A leucine on one of the target's helices, with a phenylalanine and a histidine nearby, marks the center of this site: a greasy patch bordered by charged side chains and a short loop. The target is a DinB-like domain-containing protein from Bacillales, possibly a single domain of it, and the binder is a helical minibinder of 65 residues. All structures and effects here are computed predictions, judged at the interface, and none is measured.

Target: MDISNELIESMLVKFKSERKWTLQAIQQLSEEDITWAPNSVSNSIANLVAHIRGCGHSRIETIFLNIPDTRDRDKEFEHGLIMTKEQAFNKTKEAFDIIILFLEHLKINPKLLLSQPSLNLPPLTYSQVNNETTILNLMIAMVREIHYHTGQIIYIAKIRKGQLVWQYNEN

Starting binder: SEAEKRIKNAFEYFQVALKRSGVPNTYEKLKLFYEKNKDEMDEERKKQFKELLEAIKKKEEEEAQ

A model of the two together, with the target as the first chain:
Amino acid sequence: MDISNELIESMLVKFKSERKWTLQAIQQLSEEDITWAPNSVSNSIANLVAHIRGCGHSRIETIFLNIPDTRDRDKEFEHGLIMTKEQAFNKTKEAFDIIILFLEHLKINPKLLLSQPSLNLPPLTYSQVNNETTILNLMIAMVREIHYHTGQIIYIAKIRKGQLVWQYNEN
Amino acid sequence: SEAEKRIKNAFEYFQVALKRSGVPNTYEKLKLFYEKNKDEMDEERKKQFKELLEAIKKKEEEEAQ
């Protein structure tokens, strides 16, 4: 189906671009900036990075691939979560690479977008999307979820560093 | 069956992963999947996964150098 291919390619372009900008933002920060939080009830970059990596684990590795669930979601949002800059960079890259690899897998058989995941999908906790059981709906939810948190990462990065420098020709 | 679909999808996913560079912990993830699902595989499927495990392990060792 041409529309299925277009959807997959469109999502690939967006996730690759978002990976690039988010990693560049993290790379410009100090070690202290990774764990900094705006106040006692707001997330740090460390929290947001742990969370997007956890989303990739739950949505793709566990639900689709049936890899054992090792996620501790409560720990992702723990105030004062310690994470080095190298860890933040690597976890962010892993989260995007898992999503991108999954989309590349879907290109082999784009009809999978209309299939249900191979596992009983737990209800999605933040929308009525749990009534939709297709891989397409899962990926749409991932687009929104990841972008929501990377927007916060970049916003915090600007609070800490001020003007960021962007490398537009980087892969 | 659901088990057959799950196993086939995972195998194809990790075959794509073998072709990409720089995806960390791919060997560990495939190993976790294999141990969880091996009792639902016939001997040919187990052989395919073991070969894929070795190929990915070798690739990750080369990339770590």
């Amino acid at each position: 189906m041409d529309i299925s291919n277009e959807l997959i390619e469109s999502m690939l372009v967006k996730f690759k671009s978002e990976r690039k900008w988010t990693l560049q933002a993290i790379q410009q920060l100090s070690e202290e900036d990774i764990t900094w939080a705006p106040n006692s009830v707001s997330n740090s970059i460390a929290n947001l990075v742990a969370h997007i990596r956890g989303c990739g684990h739950s949505r793709i590795e566990t639900i689709f691939l049936n890899i054992p669930d090792t996620r501790d979601r409560d720990k992702e949002f723990e105030h004062g979560l310690i994470m080095t800059k190298e860890q933040a960079f690597n976890k962010t890259k892993e989260a995007f690479d898992i999503i991108i690899l999954f989309l590349e897998h879907l290109k082999i058989n784009p009809k999978l977008l209309l299939s249900q995941p191979s596992l009983n999908l737990p209800p999605l906790t933040y929308s009525q999307v749990n009534n939709e059981t297709t891989i397409l709906n899962l990926m749409i939810a991932m687009v929104r979820e990841i972008h929501y948190h990377t927007g916060q990462i970049i916003y915090i990065a600007k609070i800490r560093k001020g003007q960021l420098v962007w490398q537009y020709n980087e892969n | 069956s659901e088990a057959e679909k799950r196993i086939k999808n995972a195998f194809e996913y990790f075959q794509v992963a073998l072709k990409r560079s720089g995806v960390p912990n791919t060997y560990e993830k495939l190993k976790l999947f294999y141990e969880k699902n091996k009792d639902e595989m016939d001997e040919e499927r187990k052989k395919q996964f073991k070969e894929l495990l070795e190929a990915i392990k070798k690739k990750e060792e080369e990339e770590a150098q």

Each candidate makes several swaps in the binder and is compared with the working design, the best one so far.

The first candidate changes valine 16 to lysine and arginine 20 to valine, and our model estimates that this diminishes binding. Binder Val16 rests on target Leu101 and His105, while binder Arg20 forms a salt bridge with target Glu104. The swaps put a charge on a greasy surface and remove one from a charge pair, and the variant cannot be placed reliably.

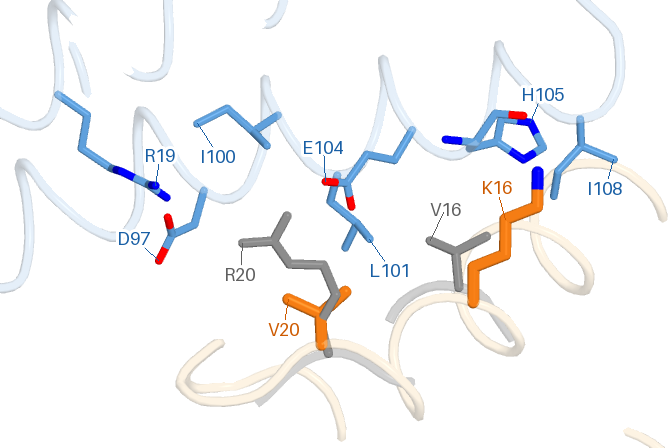
Valine 16 to lysine and arginine 20 to valine, overlaid on the earlier pose near target Leu101, Glu104 and His105, with old side chains gray, new ones orange and target residues blue. Each close-up shows one of several predicted models, with close polar atoms joined by dashes; a bond that most other predictions lack is treated as absent in the text.

All told, the variant with glutamate 2 to phenylalanine and tyrosine 13 to tryptophan is predicted to bind more weakly. Binder Glu2 has no steady contact, but Tyr13 lies against target Leu65, Leu101, Phe102 and His105. Tryptophan's larger ring may not fit among them, and the variant's position becomes uncertain.

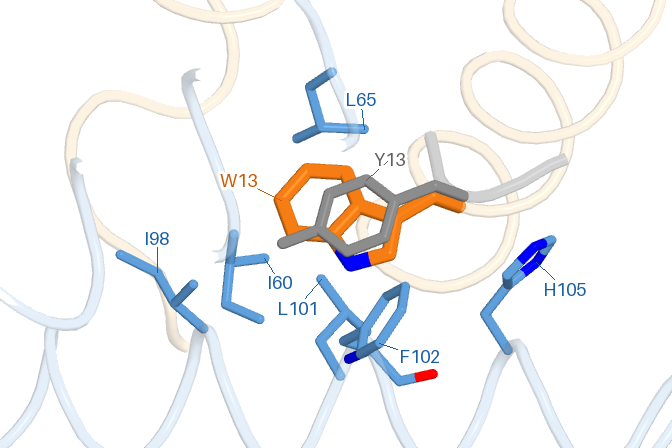
Tyrosine 13 to tryptophan, with target Leu65, Leu101, Phe102 and His105.

For valine 23 to tryptophan with lysine 29 to isoleucine, the predicted binding outlook is likely negative. Binder Lys29 pairs with target Glu61, which isoleucine cannot do, and loop residue Val23 only grazes target Leu101. Either the lost charge or the added bulk could explain why no clear pose emerges.

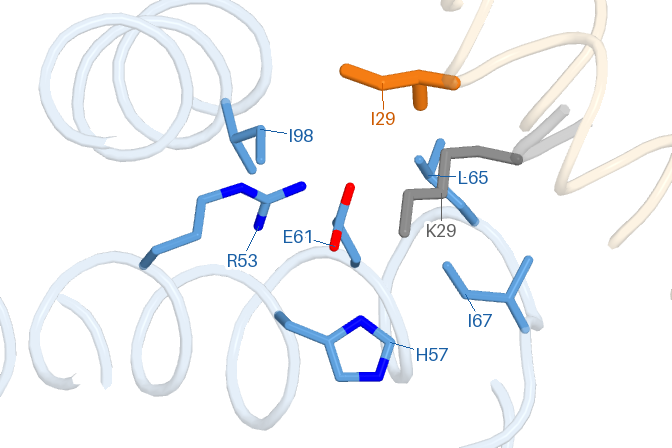
Lysine 29 to isoleucine, with target Arg53, Glu61 and Ile67.

Our model estimates that glutamate 12 to tryptophan with lysine 29 to leucine weakens binding. Binder Glu12 only brushes target His105. Leucine could in principle keep Lys29's packing on target Ile67, but not its salt bridge to Glu61. The docking is again unreliable, which casts suspicion on the missing charge.

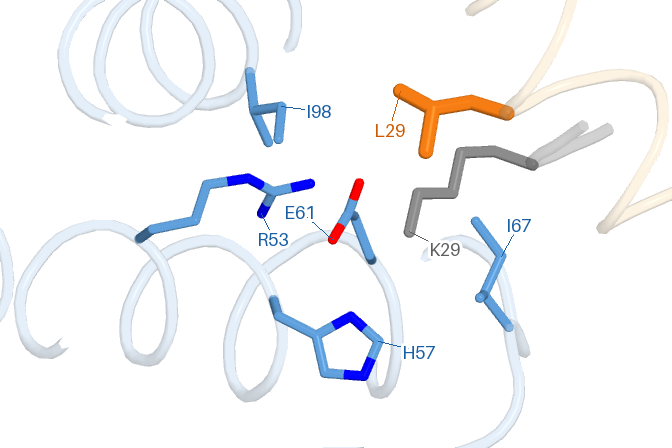
Lysine 29 to leucine, with target Arg53, Glu61 and Ile67.

Taken together, alanine 3 to serine, phenylalanine 14 to tryptophan, valine 16 to phenylalanine and proline 24 to phenylalanine give weaker predicted binding. Binder Ala3 has no lasting contact, while Phe14 meets target Leu65, Val16 meets Leu101 and His105, and Pro24 meets Glu94. Enlarging all these contacts at once may crowd the interface, but without a dependable pose no one swap can be blamed.

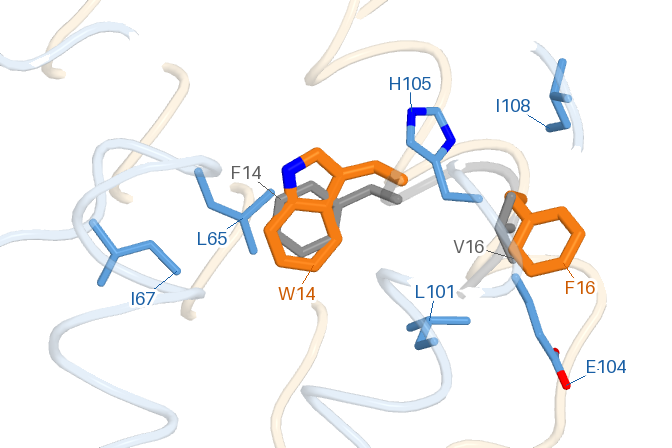
Valine 16 to phenylalanine and phenylalanine 14 to tryptophan, with target Leu65, Leu101 and His105.

With alanine 10 to valine and tyrosine 13 to asparagine, the computed outlook for binding is likely negative. Small, polar asparagine probably cannot cover the target's greasy patch as tyrosine does, and valine adds a branch where binder Ala10 just reaches target Leu65. The model finds no settled arrangement.

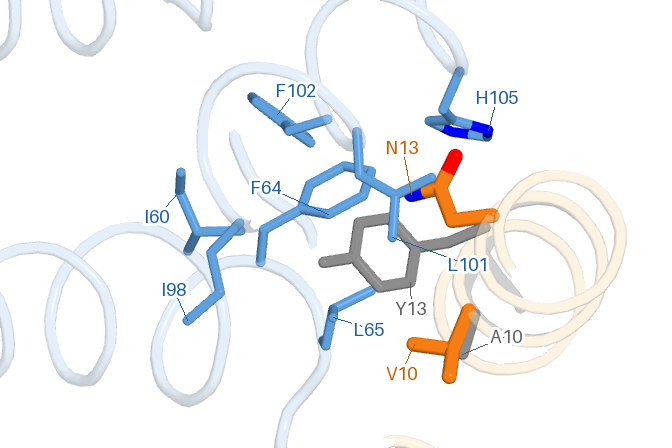
Tyrosine 13 to asparagine and alanine 10 to valine, overlaid on the earlier pose near target Leu65, Leu101 and Phe102.

The model estimates that tyrosine 13 to arginine with arginine 20 to glutamine reduces binding. A charge replaces the ring that faces target Leu101 and Phe102, and neutral glutamine cannot form a salt bridge with target Glu104. Either could account for the binder's uncertain placement.

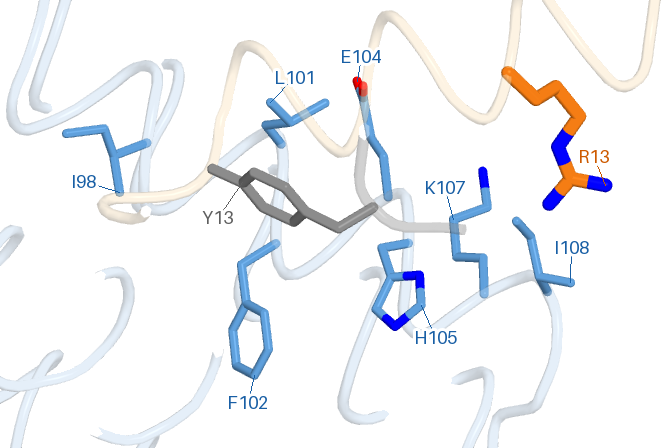
Tyrosine 13 to arginine, overlaid on the earlier pose near target Leu101, Phe102 and His105.

Overall, the candidate with alanine 10 to tyrosine, tyrosine 13 to tryptophan, alanine 17 to valine and valine 23 to tyrosine is expected to bind more weakly. Each swap enlarges a side chain facing target Leu65 or Leu101, and binder Ala17 already sits against the latter. No firm pose results, perhaps because the extra bulk holds the surfaces apart.

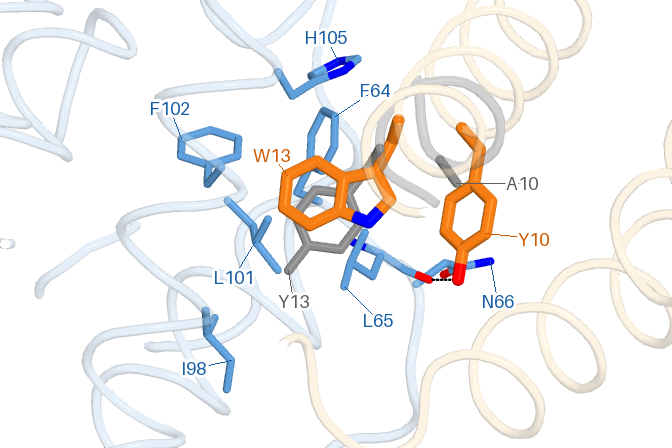
Tyrosine 13 to tryptophan and alanine 10 to tyrosine, with target Phe64, Leu65, Leu101 and Phe102.

For arginine 6 to tyrosine, valine 16 to isoleucine, lysine 29 to arginine and arginine 45 to glutamine, the modelled binding outlook is likely positive. Binder Tyr6 keeps the contact with target Asn66 and adds Leu119. Ile16, slightly longer than valine, stays on target Leu101 and His105 and reaches Glu104 and Ile108. Arg29 keeps the salt bridge to target Glu61, adds one to Glu94, and packs against Ile98 in place of Ile67. Binder position 45 makes no steady contact either way.

Elsewhere, binder Tyr13 and Asn37 gain hydrogen bonds to the target backbone at Ile98 and Asn66 respectively, though Tyr13 leaves His105. Extending contacts while keeping their chemistry seems to help, but the credit cannot be divided. All four swaps enter the working design.

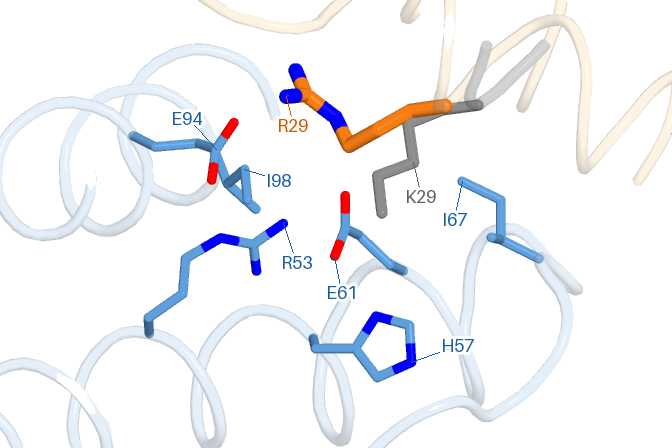
Lysine 29 to arginine, with target Arg53, Glu61, Glu94 and Ile98.

Our model estimates that asparagine 9 to threonine, alanine 10 to tryptophan, tyrosine 13 to leucine and asparagine 37 to leucine sharply diminish binding. In the working design, binder Asn9 hydrogen-bonds to target His105 and Ser118, and Asn37 to target Asn66. The swaps put those bonds at risk, remove the central ring and add bulk near target Leu65, leaving no trustworthy pose.

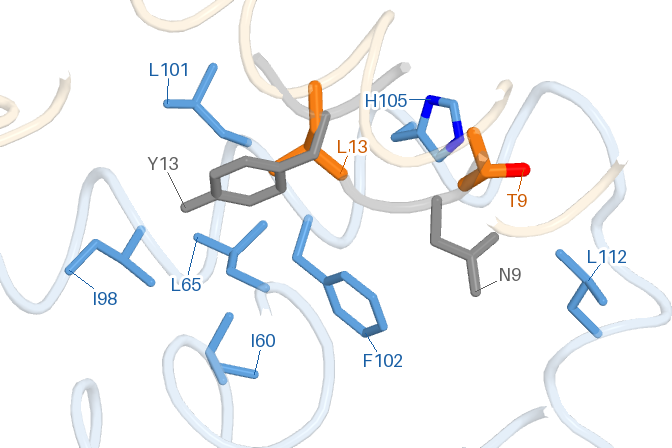
Tyrosine 13 to leucine and asparagine 9 to threonine, with target Leu65, Leu101, Phe102 and His105.

All told, the variant with arginine 20 to lysine and proline 24 to phenylalanine is predicted to bind more strongly. Binder Lys20 preserves the salt bridge to target Glu104. Where proline touches only target Glu94, Phe24 also spreads over Asn90 and Lys93, whose long carbon chain can support a ring. That wider packing plausibly outweighs the loss of binder Tyr13's hydrogen bond to target Ile98. It also suggests that Phe24 was not the trouble in the earlier candidate that carried it. Both swaps are kept.

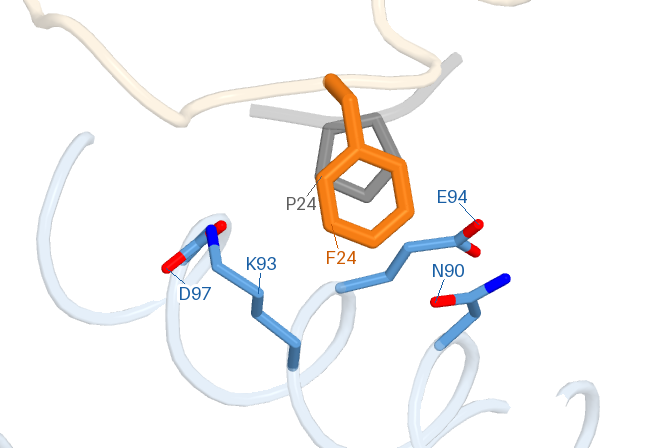
Proline 24 to phenylalanine, with target Asn90, Lys93, Glu94 and Asp97.

The predicted binding outlook for valine 23 to leucine with arginine 29 to glutamate is strongly negative. Binder Val23 only skims target Lys93, Asp97 and Leu101, whereas Arg29 pairs with target Glu61 and Glu94. Reversing that charge probably turns attraction into repulsion, despite the nearby target Arg53, and the binder has no clear placement.

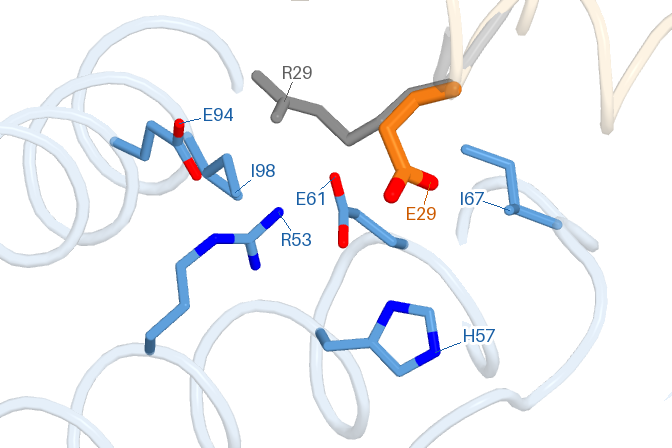
Arginine 29 to glutamate, overlaid on the earlier pose near target Arg53, Glu61 and Glu94.

By the model's estimate, alanine 17 to valine with phenylalanine 33 to arginine greatly reduces binding. Binder Phe33 covers target Leu65, Asn66 and Ile67, a largely greasy stretch ill suited to a charge. Valine may also be too bulky where Ala17 meets target Leu101. The variant does not dock convincingly.

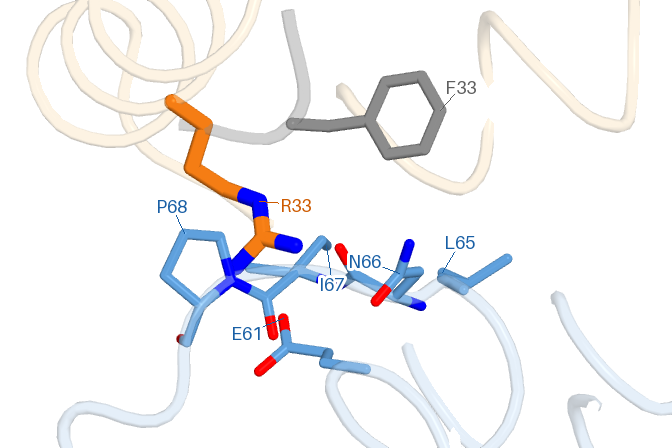
Phenylalanine 33 to arginine, overlaid on the earlier pose near target Leu65, Asn66 and Ile67.

In sum, tyrosine 13 to glycine with leucine 32 to tryptophan gives far weaker predicted binding. Glycine leaves no side chain for target Leu65, Leu101 and Phe102, and it tends to destabilize helices. Tryptophan may overfill the spot where binder Leu32 meets target Ile67 and Pro68. No reliable pose remains.

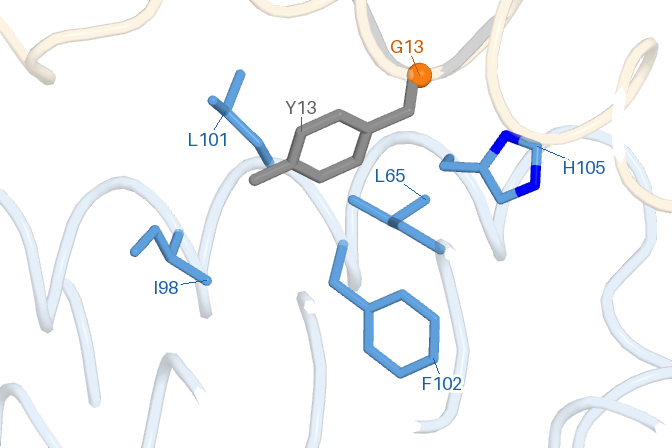
Tyrosine 13 to glycine, overlaid on the earlier pose near target Leu65, Leu101 and Phe102.

For glutamate 2 to isoleucine, alanine 10 to tyrosine, leucine 32 to valine and lysine 36 to aspartate, the predicted binding outlook is very unfavorable. Binder Glu2 and Ala10 only graze target Leu119 and Leu65 respectively. Binder Lys36 hydrogen-bonds to target Asn66 and, like Leu32, leans on Pro68. Shortening both side chains may release that target loop, though the pose is too uncertain to tell.

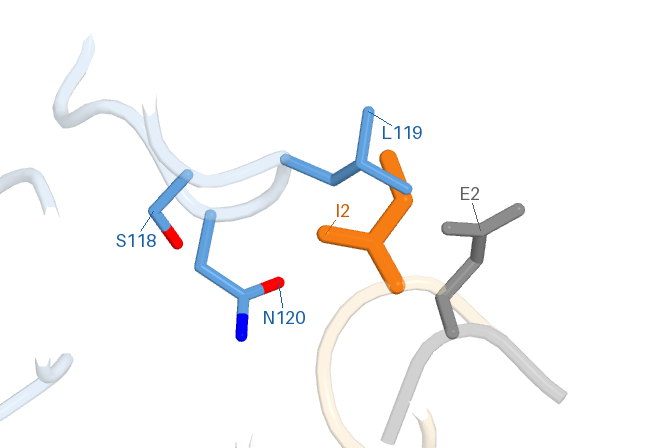
Glutamate 2 to isoleucine, overlaid on the earlier pose near target Ser118, Leu119 and Asn120.

Our model estimates that glutamate 2 to alanine with alanine 64 to lysine boosts binding. Binder position 2 still only brushes target Leu119, and position 64 has no steady contact before or after. Binder Arg29 even loses its packing against target Glu61, while keeping that salt bridge. The contacts do not explain the gain, but both swaps join the working design.

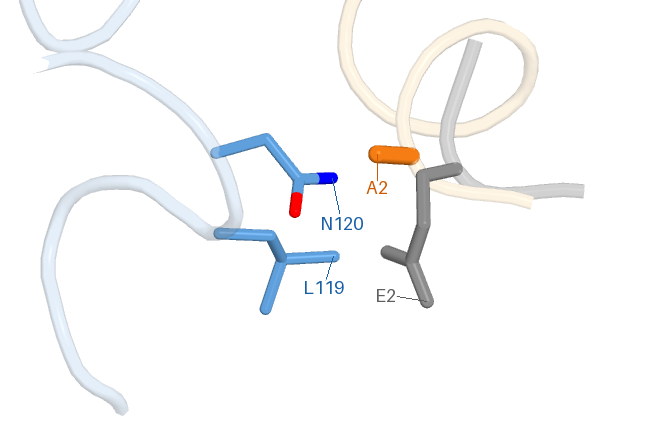
Glutamate 2 to alanine, with target Leu119 and Asn120.

All told, the candidate with glutamate 12 to lysine and leucine 32 to glutamate is expected to bind far more weakly. Binder Glu12 now rests on target His105, and Leu32 on target Pro68. Reversing the charge by the histidine or placing one against the nonpolar proline could be why the model cannot settle on a pose.

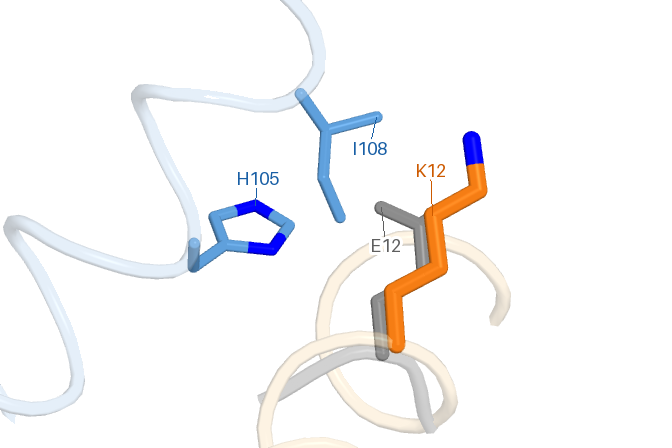
Glutamate 12 to lysine, with target His105 and Ile108.

With arginine 29 to tyrosine and phenylalanine 33 to tyrosine, the computed binding outlook is very poor. Binder Tyr29 cannot form the salt bridge to target Glu61, and Tyr33 brings a hydroxyl to the ring lying on target Leu65, Asn66 and Ile67. The placement becomes doubtful, as with every other loss of positive charge at position 29.

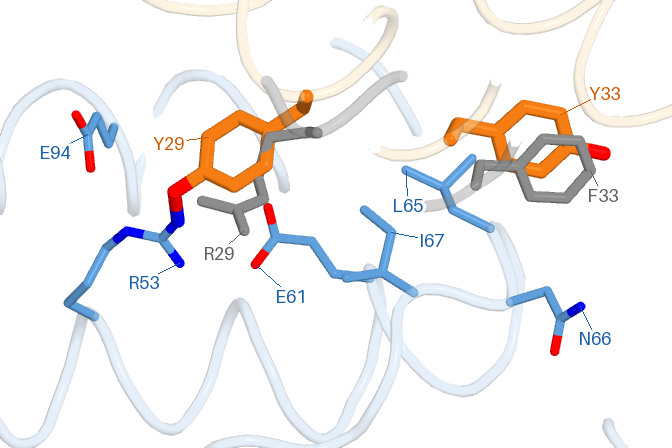
Arginine 29 to tyrosine and phenylalanine 33 to tyrosine, with target Glu61, Leu65 and Ile67.

The model estimates that asparagine 9 to phenylalanine with tyrosine 13 to glutamate cuts binding steeply. Binder Asn9 touches target Phe64 and hydrogen-bonds to His105, a bond phenylalanine cannot make. Glutamate would face target Leu65, Leu101 and Phe102, where burying a charge is probably costly. No credible pose is found.

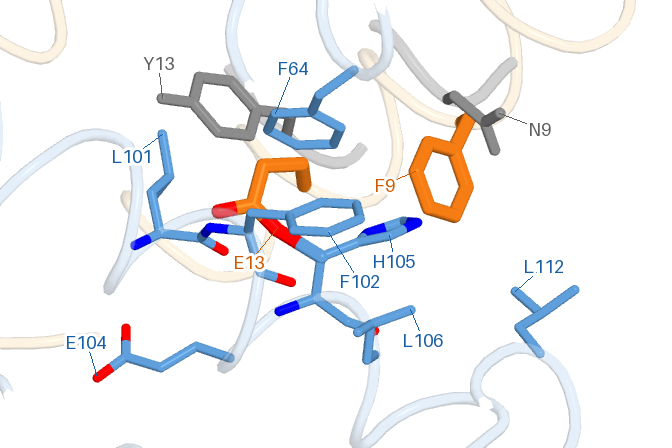
Tyrosine 13 to glutamate and asparagine 9 to phenylalanine, with target Phe64, Leu101, Phe102 and His105.

The best design overall therefore differs from the start by Ala2, Tyr6, Ile16, Lys20, Phe24, Arg29, Gln45 and Lys64. It is predicted to bind far better, with a confidently modelled interface.

Final binder: SAAEKYIKNAFEYFQIALKKSGVFNTYERLKLFYEKNKDEMDEEQKKQFKELLEAIKKKEEEEKQ

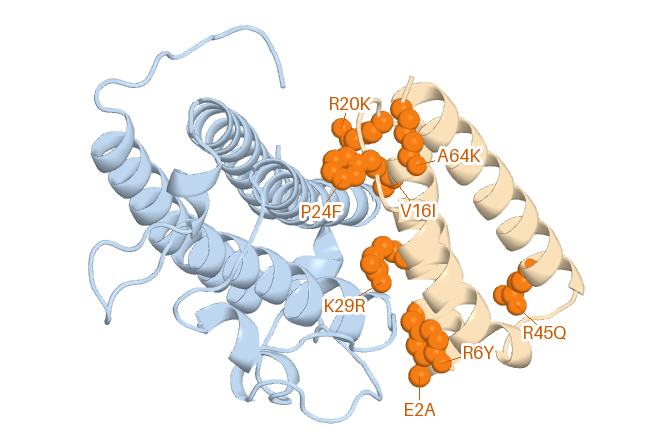
The final complex, with the target pale blue, the binder pale orange and side chains that differ from the start as orange spheres.

Since no swap is tested alone, the advice rests on patterns across candidates. The predictions favor a snug hydrophobic center: binder Tyr13 on target Leu65, Leu101 and Phe102, with Ile16 and the small Ala17 against Leu101. They favor positive side chains at binder positions 20 and 29, facing target Glu104 and Glu61, and a phenylalanine at 24 across target Asn90, Lys93 and Glu94. Along the target's stretch from Leu65 to Pro68, they favor greasy binder Phe14, Leu32 and Phe33, with Tyr6, Lys36 and Asn37 hydrogen-bonding to target Asn66. Binder Asn9 supplies a similar bond to target His105.

The predictions disfavor replacing binder Tyr13, whether with something larger, smaller or charged, and removing the positive charge at 20 or 29. They also go against enlarging binder positions 10, 17 and 23, or putting charges at 16, 32 and 33.